Redesigning a nanobody against a SirA family protein

The target, a SirA family protein from Actinomycetota, has this sequence: MTDNVLTVDCSGLSCPEPALAAKKALTSTKSGIVEVLVDSTTSRDNVLRAGKRACWAGEALERDEGGFRVVFRK

The starting nanobody has this one: QVQLQESGGGLVQAGGSLRLSCAASGRTSSISNAGWFRQAPGKEREFVATIYLLTGRTYYTDSVKGRFTISRDNAKNTVYLQMNSLKPDDTAVYYCAAADLNLTPESFQRYADYWGQGTQVTVSS

A model of the two together, with the target as the first chain:
């Protein structure tokens, strides 16, 4: 069965909204892939930290259009 | 929890217009994203339009761009779909949906938290 990716778009949101959205998505998702789109390095780092606290392994990638895509797998 | 009620569907001739409404009730303060999806007989449900309720950013499927407009009234907890220049291909059951997260349109279709029961839109030639 193909796993679906849950993508949360936090573009245009400021602290603390991206980290809160990431936490909600990761705590409501049992396994698979969760992506969070953010505009700033601050939001990137806060989202990565939220994922670590939720026991999801995370990695941030720069987007071609600017900003970051933070990818979590479990 | 959250209930969504669609209204405004009906029968209209090609070239006509309809305005759909989706009223949310219950614990609506958690909703970040709302949208419209449609399903024609024998087809899969498809994304029509979505709106991020905090920022107002909108997305449309290509076939409705320039003809449909999604809008919001946060004070009334209501989202609208203005459908202009309707075509027979627009005939479908239209569903309102909402999510607690700002989901991309693809993710919204799979992960929406709340769905309405649908309203029929029929466009005759």
């Amino acid at each position: 069965m193909t796993d679906n990716v849950l993508t949360v778009d936090c573009s245009g949101l400021s602290c603390p909204e991206p980290a809160l959205a990431a936490k909600k998505a990761l705590t409501s998702t049992k396994s698979g892939i969760v992506e969070v789109l953010v505009d700033s390095t601050t939001s990137r780092d806060n989202v990565l930290r939220a994922g670590k606290r939720a026991c999801w392994a995370g990695e941030a990638l720069e987007r071609d259009e600017g900003g970051f895509r933070v990818v979590f797998r479990k | 929890q959250v209930q969504l009620q669609e209204s405004g569907g009906g029968l209209v001739q090609a070239g006509g217009s309809l305005r759909l409404s989706c009223a949310a009730s219950g614990r609506t303060s958690s909703i970040s994203n709302a949208g419209w999806f449609r399903q024609a007989p024998g087809k899969e449900r498809e994304f029509v339009a979505t709106i991020y309720l905090l920022t107002g950013r909108t997305y449309y499927t290509d076939s409705v761009k320039g003809r449909f407009t999604i809008s919001r009234d946060n004070a009334k907890n209501t989202v609208y779909l203005q459908m202009n220049s309707l075509k027979p291909d627009d005939t479908a059951v239209y569903y309102c949906a909402a999510a607690d997260l700002n989901l991309t349109p693809e993710s919204f279709q799979r992960y929406a938290d709340y769905w309405g029961q649908g309203t029929q839109v029929t466009v005759s030639s």

The site on the target spans an exposed strand running from Val5 to Asp9, the loop after it, and a helix carrying Ala21, Lys24 and Ala25. The nanobody lays its CDR3 loop along the strand, pairing backbone to backbone, while CDR2 reaches toward the target's Asp9. Residues are numbered sequentially along each chain, without an antibody numbering scheme.

Every structure and binding effect here is a computer prediction, and none has been measured. Each mutant is built on and compared with the template, the best design so far.

Would Asp100Tyr + Leu101Tyr be a gain or a loss for binding? The nanobody's Asp100 grazes the target's Lys24, and Leu101 nestles among target Val8, Ala21, Lys24 and Ala25. The prediction is a large loss, with no reliable bound arrangement. Tyrosine may be too bulky for the patch that leucine fills, though either replacement could be responsible.

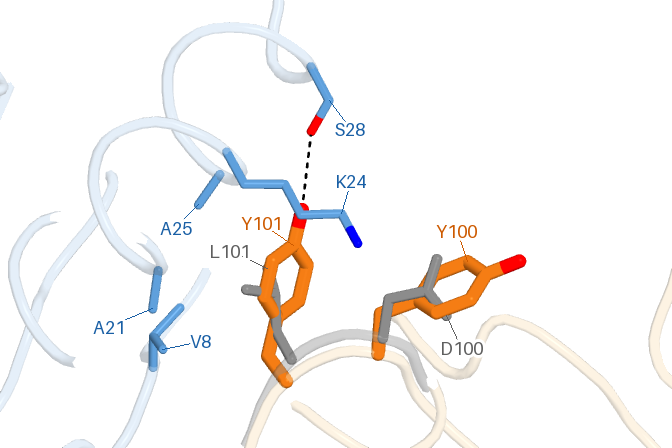
Asp100Tyr + Leu101Tyr near target Val8, Ala21, Lys24 and Ala25, with old side chains gray, new ones orange and target residues blue. Dashes in these pictures mark polar contacts in a single prediction; the description keeps to bonds found in a majority of the models.

Is Leu54Ile + Thr104Asp + Arg110Lys + Tyr111Asn a weaker or stronger partner? Leu54 brushes target Leu13, Thr104 pairs with target Thr7, and Arg110 and Tyr111 hydrogen-bond to target Asn4, with Tyr111 also covering Leu6. Much weaker, the model suggests, and it cannot place the nanobody with confidence. One suspect among the four is Asp104, which would bring a negative charge near the target's Asp9.

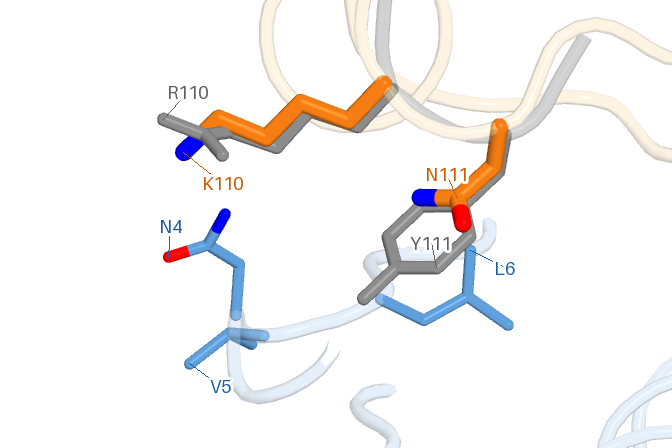
Arg110Lys and Tyr111Asn beside target Asn4, Val5 and Leu6.

How does Thr104Val + Arg110His affect the bound state? Thr104 lies against target Thr7, their backbones hydrogen-bonded, and Arg110 bonds to target Asn4. The modelled complex is stabilised, and this mutant becomes the template. Both new residues keep the old contacts, and the nanobody's Ser107 now meets target Leu6. Valine has threonine's branched shape without the hydroxyl, which may suit a partly buried strand position, but His110 could also contribute.

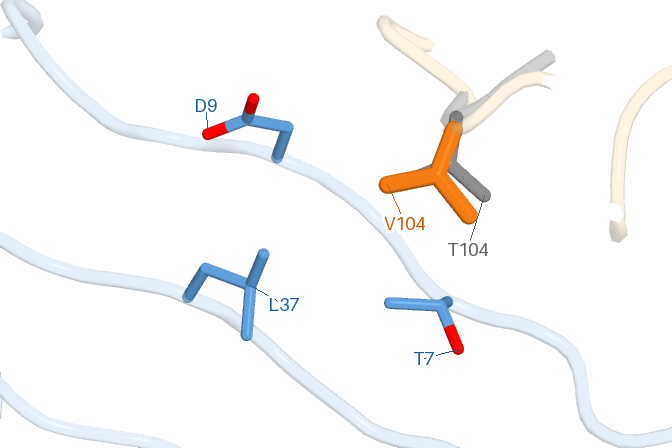
Thr104Val beside target Thr7, Asp9 and Leu37.

How does Asp100Glu + His110Phe stack up against the template? Asp100 now forms a salt bridge with target Lys24, and His110 hydrogen-bonds to target Asn4. Predicted binding is roughly level, so the template stays. Glutamate keeps the salt bridge, while phenylalanine touches Asn4 without bonding to it, hinting that this hydrogen bond matters little.

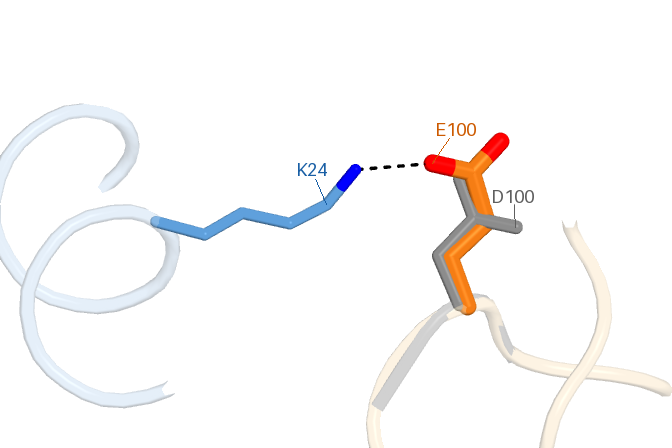
Asp100Glu beside target Lys24.

Would Tyr52Arg + Leu54Phe + Leu101Val + Val104Phe be worth keeping? In that order, the old residues bond to target Asp9, skim Leu13, rest against the helix and pair with Thr7. No, predicted binding falls sharply, and no convincing complex forms. Valine may be too short to fill the helix patch, but three larger side chains arrive with it, so the cause is unclear.

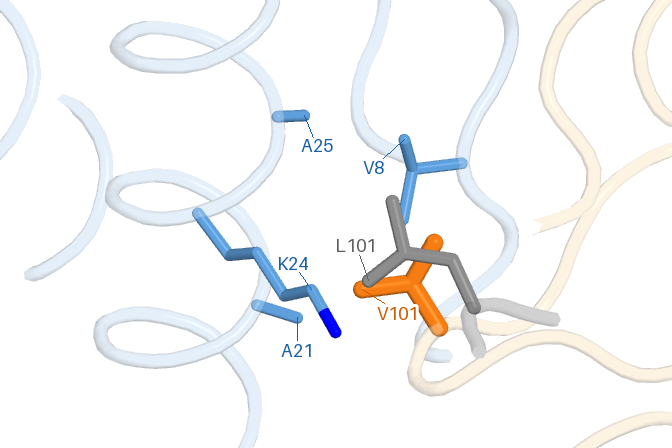
Leu101Val among target Val8, Ala21, Lys24 and Ala25.

Is Tyr52Phe + Leu54Glu a gain or a loss? Tyr52 gives target Asp9 a hydrogen bond, and Leu54 has only slight contact with target Leu13. A large computed loss. Phe52 still leans on Asp9 but has no hydroxyl to offer, and Glu54 finds no lasting partner. Removing a donor and adding an acid probably both suit this surface poorly, since it carries Asp9 and Glu17.

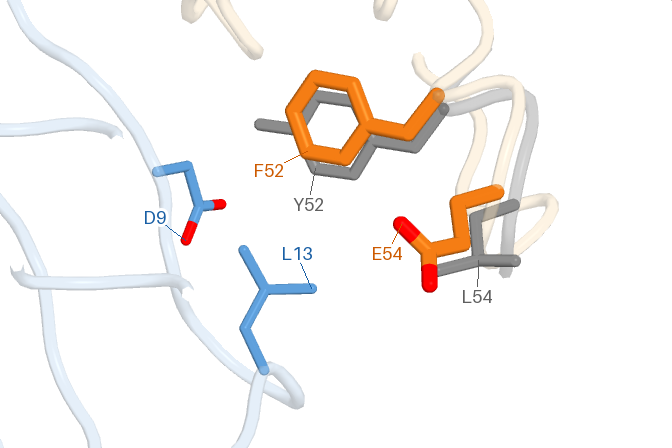
Tyr52Phe + Leu54Glu near target Asp9 and Leu13.

Does Tyr59Phe + Leu103Val make a weaker or stronger partner? Tyr59 also hydrogen-bonds to target Asp9, while Leu103 lightly touches the strand from Leu6 to Val8. Weaker, by prediction. Val103 settles against target Leu6, and the nanobody's Asn102 gains a bond to the Asp9 backbone, but Phe59 loses hold of the target. The missing hydroxyl plausibly outweighs those gains.

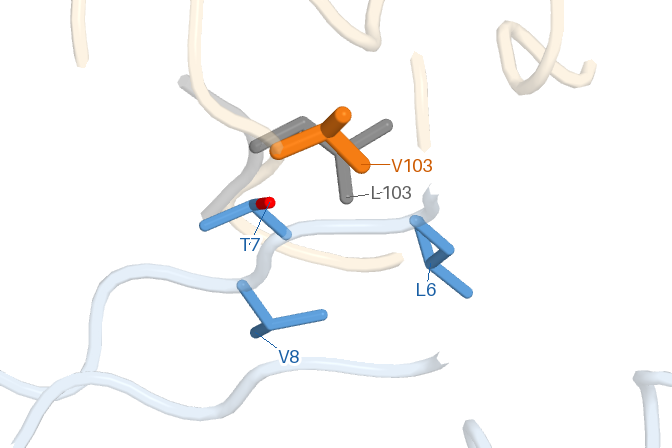
Leu103Val beside target Leu6, Thr7 and Val8.

What does Leu103Asp + Ser107Thr do to the bound state? Leu103 skims the strand, and Ser107 hydrogen-bonds to the backbone of target Val5 and Thr7. The model finds it strongly destabilised, with no dependable placement. Aspartate would put a charge beside the target's greasy Leu6 and Val8, and threonine's extra methyl may crowd the strand.

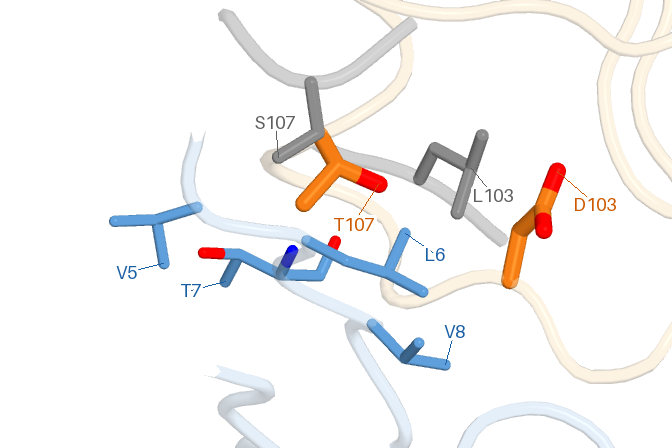
Leu103Asp + Ser107Thr laid onto the template's pose, along target Val5 to Val8.

How does Thr55Ile + Asp100Leu compare with the template? Thr55 has no steady partner, and Asp100 holds the salt bridge to target Lys24. It comes out ahead in the prediction and becomes the template. The salt bridge is gone, and Leu100 and Ile55 only graze target Lys24 and Ser11, respectively. However, the nanobody's Arg57 now bonds to Ser11, and Leu103 sits firmly against target Leu6 and Val8. Better seating of these neighbours may be worth more than an exposed charge pair.

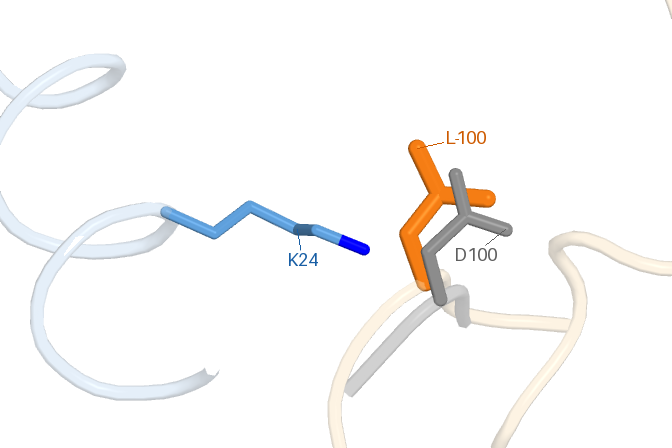
Asp100Leu beside target Lys24.

Would Ser32Ala + Asn33Gln be worth adopting? Both residues are in the nanobody's CDR1, and neither has steady contact with the target. Yes, predicted binding improves, and the pair joins the template. The new side chains also stay clear of the target, so contacts do not explain the gain.

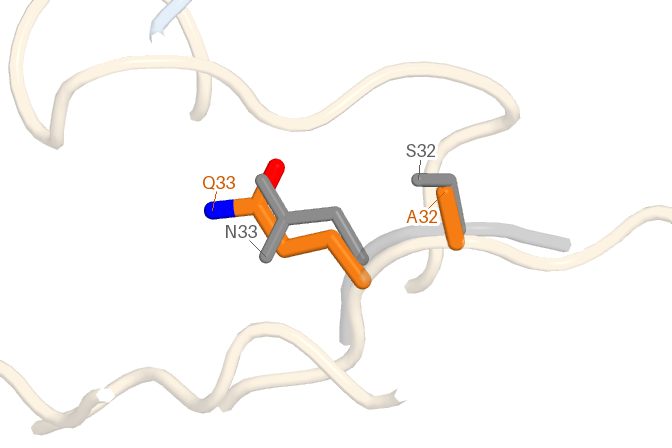
Ser32Ala + Asn33Gln, with no target residue close enough to draw.

Would Tyr59Trp + Ser107Tyr bring a gain or a loss? Tyr59 bonds to target Asp9, and Ser107 to the backbone of the target strand. A large loss is expected, as the model finds no trustworthy way to seat the nanobody. An aromatic ring probably cannot fit where serine sits, although the larger Trp59 may also interfere.

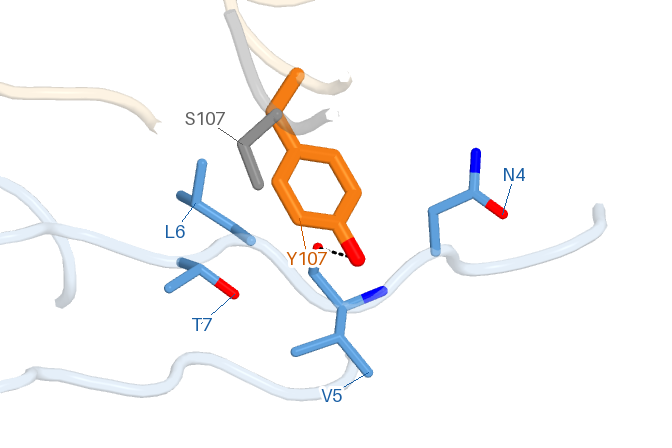
Ser107Tyr beside target Asn4 to Thr7.

Is Leu100Trp + Asn102His + Ser107Thr + Tyr111Thr weaker or stronger? Leu100 brushes target Lys24, Asn102 pairs with the Asp9 backbone, Ser107 bonds to Val5 and Thr7, and Tyr111 covers Val5 and Leu6. Far weaker, it appears from the model. Trp100 and His102 preserve the old contacts, but Thr107 drops the bond to Val5 and Thr111 lets go of the target. The likely damage is a looser grip on the start of the strand.

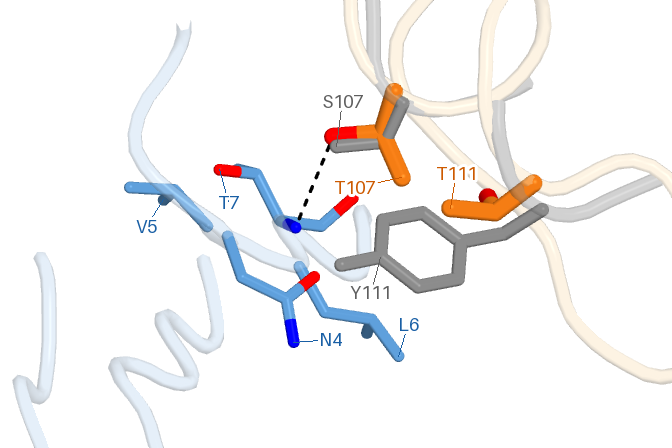
Ser107Thr and Tyr111Thr near target Asn4 to Thr7.

How does the bound state respond to Tyr52Lys + Leu54Lys + Ala99Ser + Tyr111Asn? Tyr52 bonds to target Asp9, Leu54 grazes Leu13, Ala99 has no steady contact, and Tyr111 lies over Val5 and Leu6. It is predicted to be stabilised, and all four replacements enter the template.

Lys52 forms a salt bridge with target Asp9 and hydrogen-bonds to Ser11, while Lys54 forms another salt bridge with Glu17. Ile55 now rests on target Gly12 and Leu13. Asn111 retains contact with Leu6, and Ser99 stays off the interface. Tyr59 gives up its bond to Asp9 and Leu101 its contact with Val8. Matching two target acids with lysines is the likeliest benefit, though no replacement is tested alone. Asn111 also appeared in an earlier losing mutant, a reminder that a group's result says little about each member.

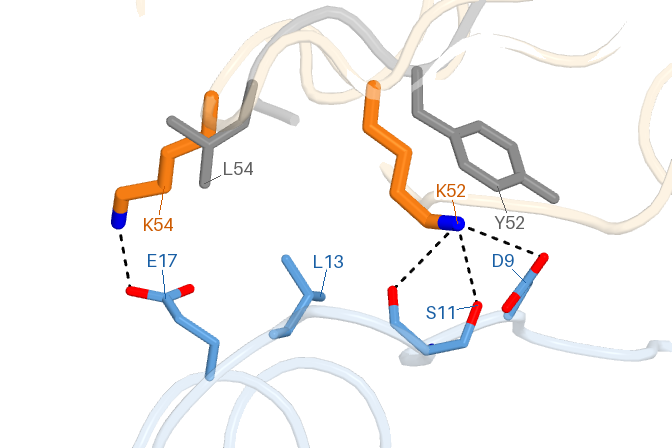
Tyr52Lys and Leu54Lys with target Asp9, Ser11, Leu13 and Glu17.

Where does Val104Gln + Asn111Met stand against the template? Val104 pairs with target Thr7, and Asn111 touches target Leu6. Far behind on predicted binding. Both contacts survive, and Gln104 even reaches target Leu37 and bonds to Asp9, so the contacts do not explain the drop. Glutamine may simply favor the strand shape less than valine does.

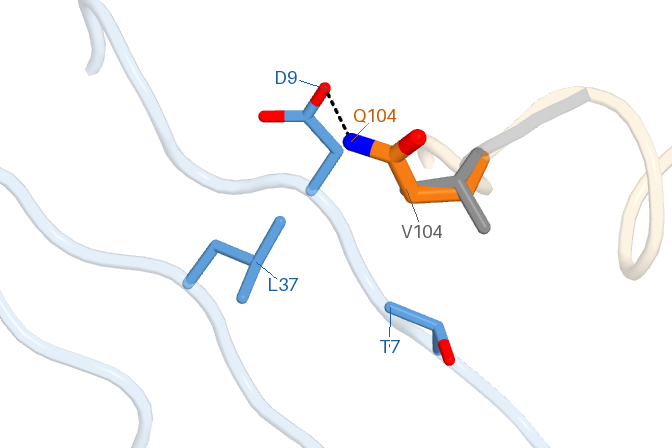
Val104Gln beside target Thr7, Asp9 and Leu37.

Would restoring two original residues, Lys52Tyr + Val104Thr, be worthwhile? Lys52 engages target Asp9 and Ser11, and Val104 lies against Thr7. No, computed binding declines. Thr104 keeps the strand pairing, Tyr52 and Tyr59 bond to Asp9 again, and Leu100 gains a backbone bond to target Lys24. But the Asp9 salt bridge and Lys52's bonds to Ser11 vanish, and Lys54 and Ile55 fit less closely. This suggests that Lys52 helps anchor CDR2, though valine's removal may count too.

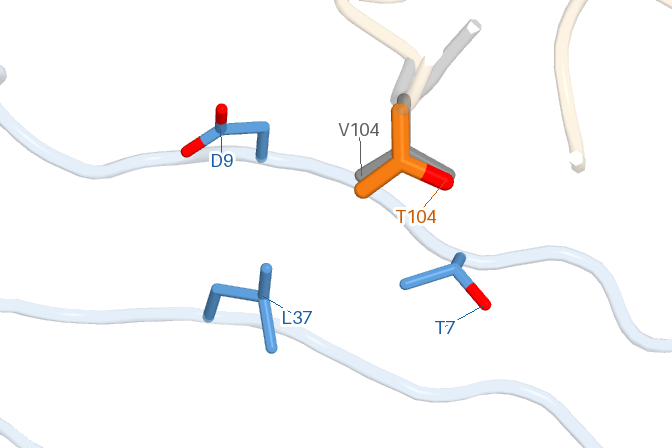
Val104Thr beside target Thr7, Asp9 and Leu37.

Is Ile55His + Leu103Ile + Val104Leu + Ser107Ile a gain or a loss? Ile55 covers target Gly12 and Leu13, while the other three line the target strand. A large predicted loss, with the binding mode left uncertain. Isoleucine at 107 cannot make serine's side-chain hydrogen bonds, and reshaping three neighbours together may spoil the strand pairing.

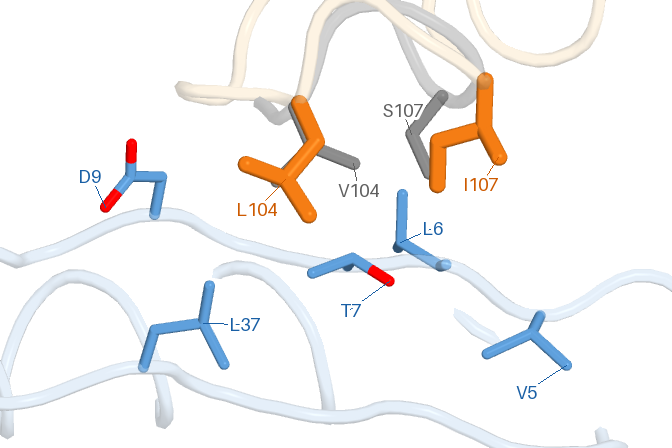
Val104Leu and Ser107Ile near target Val5 to Thr7, Asp9 and Leu37.

Is Lys54Arg + Ser107His the weaker or the stronger partner? Lys54 lies against target Glu17 in a salt bridge, and Ser107 bonds to the backbone of target Val5 and Thr7. Much weaker, according to the prediction. Arg54 keeps the salt bridge but fits less snugly, while His107 keeps the backbone bonds and adds contacts along the strand. Those contacts offer no clear explanation, although histidine's bulk may strain the fit.

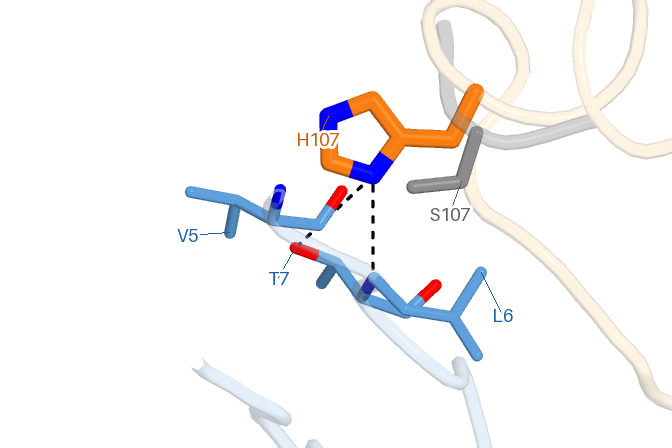
Ser107His against target Val5, Leu6 and Thr7.

What is the impact of Ile55Leu + Leu100Asp on the bound state? Ile55 rests on target Gly12 and Leu13, and Leu100 just reaches target Lys24. The computed complex is greatly destabilised. Leu55 keeps the loop contacts, and Asp100 makes a backbone hydrogen bond to Lys24 without recovering the salt bridge. Lys52 loses a bond to target Ser11. These changes seem small for such a drop, but an unpaired charge at 100 could be costly.

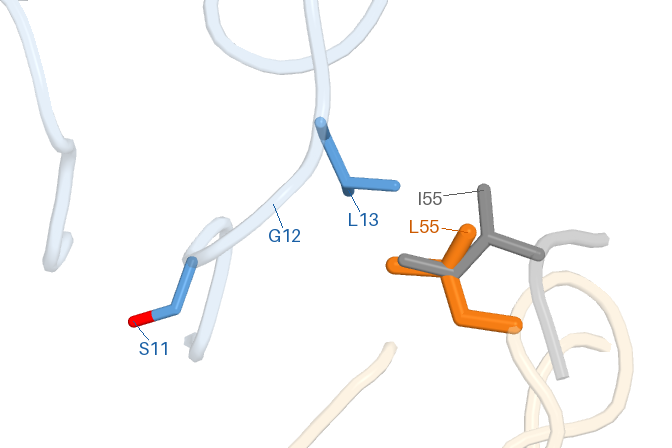
Ile55Leu beside target Ser11, Gly12 and Leu13.

How does Leu100Ala + Asn102Tyr measure up against the template? Leu100 skims target Lys24, and Asn102 pairs with the backbone of target Asp9. About level in the prediction, so the template is retained. Tyr102 keeps the pairing and reaches target Leu13 and Ala21, while Arg57 and Val104 also gain contacts. Meanwhile Leu101 loses Ala21 and Lys52 loses a bond to Ser11, so the changes may cancel.

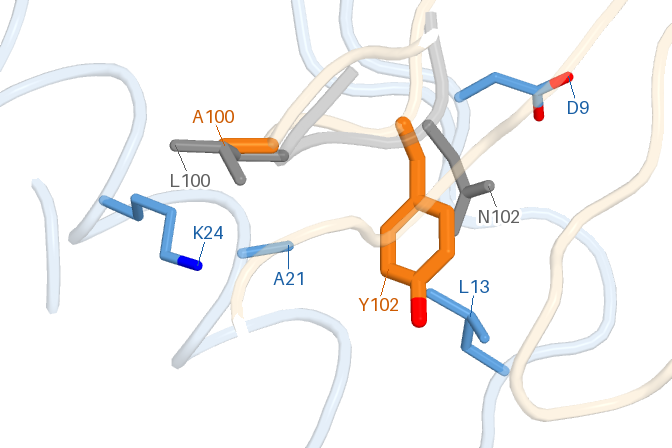
Leu100Ala + Asn102Tyr near target Asp9, Leu13, Ala21 and Lys24.

The best design is therefore the template carrying Ser32Ala + Asn33Gln + Tyr52Lys + Leu54Lys + Thr55Ile + Ala99Ser + Asp100Leu + Thr104Val + Arg110His + Tyr111Asn. It has a confidently modelled interface and is predicted to bind far better than the starting nanobody.

Its sequence is: QVQLQESGGGLVQAGGSLRLSCAASGRTSSIAQAGWFRQAPGKEREFVATIKLKIGRTYYTDSVKGRFTISRDNAKNTVYLQMNSLKPDDTAVYYCAASLLNLVPESFQHNADYWGQGTQVTVSS

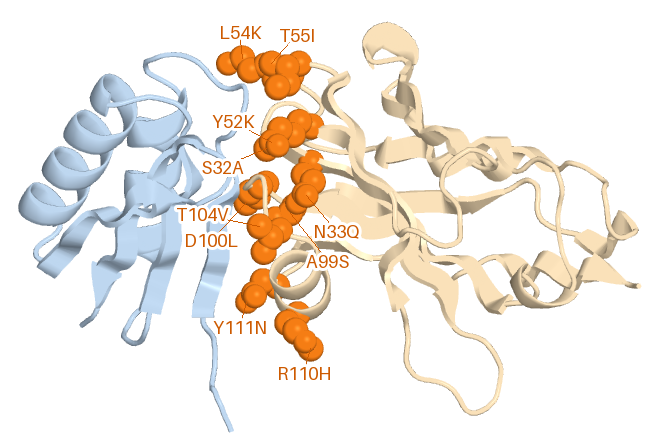
The final complex, with the target pale blue, the nanobody pale orange and side chains that differ from the start as orange spheres.

For this target, the predictions favor a CDR3 that pairs with the exposed strand, using the backbones of nanobody positions 102 and 104 to meet target Asp9 and Thr7. They favor compact, branched valine at 104, leucine at 103 against target Leu6 and Val8, and leucine at 101 against the helix. Position 107 seems to need small, hydrogen-bonding serine: every mutant replacing it is predicted to be far worse, though each carries other changes. In CDR2 they favor lysines at 52 and 54, facing target Asp9 and Glu17, and isoleucine at 55 over Gly12 and Leu13.

The predictions argue against acids at nanobody positions 54, 103 and 104, bulk at 107, and leaving target Asp9 short of polar partners. A salt bridge to target Lys24 appears dispensable, and extra contacts alone are no sign of better predicted binding.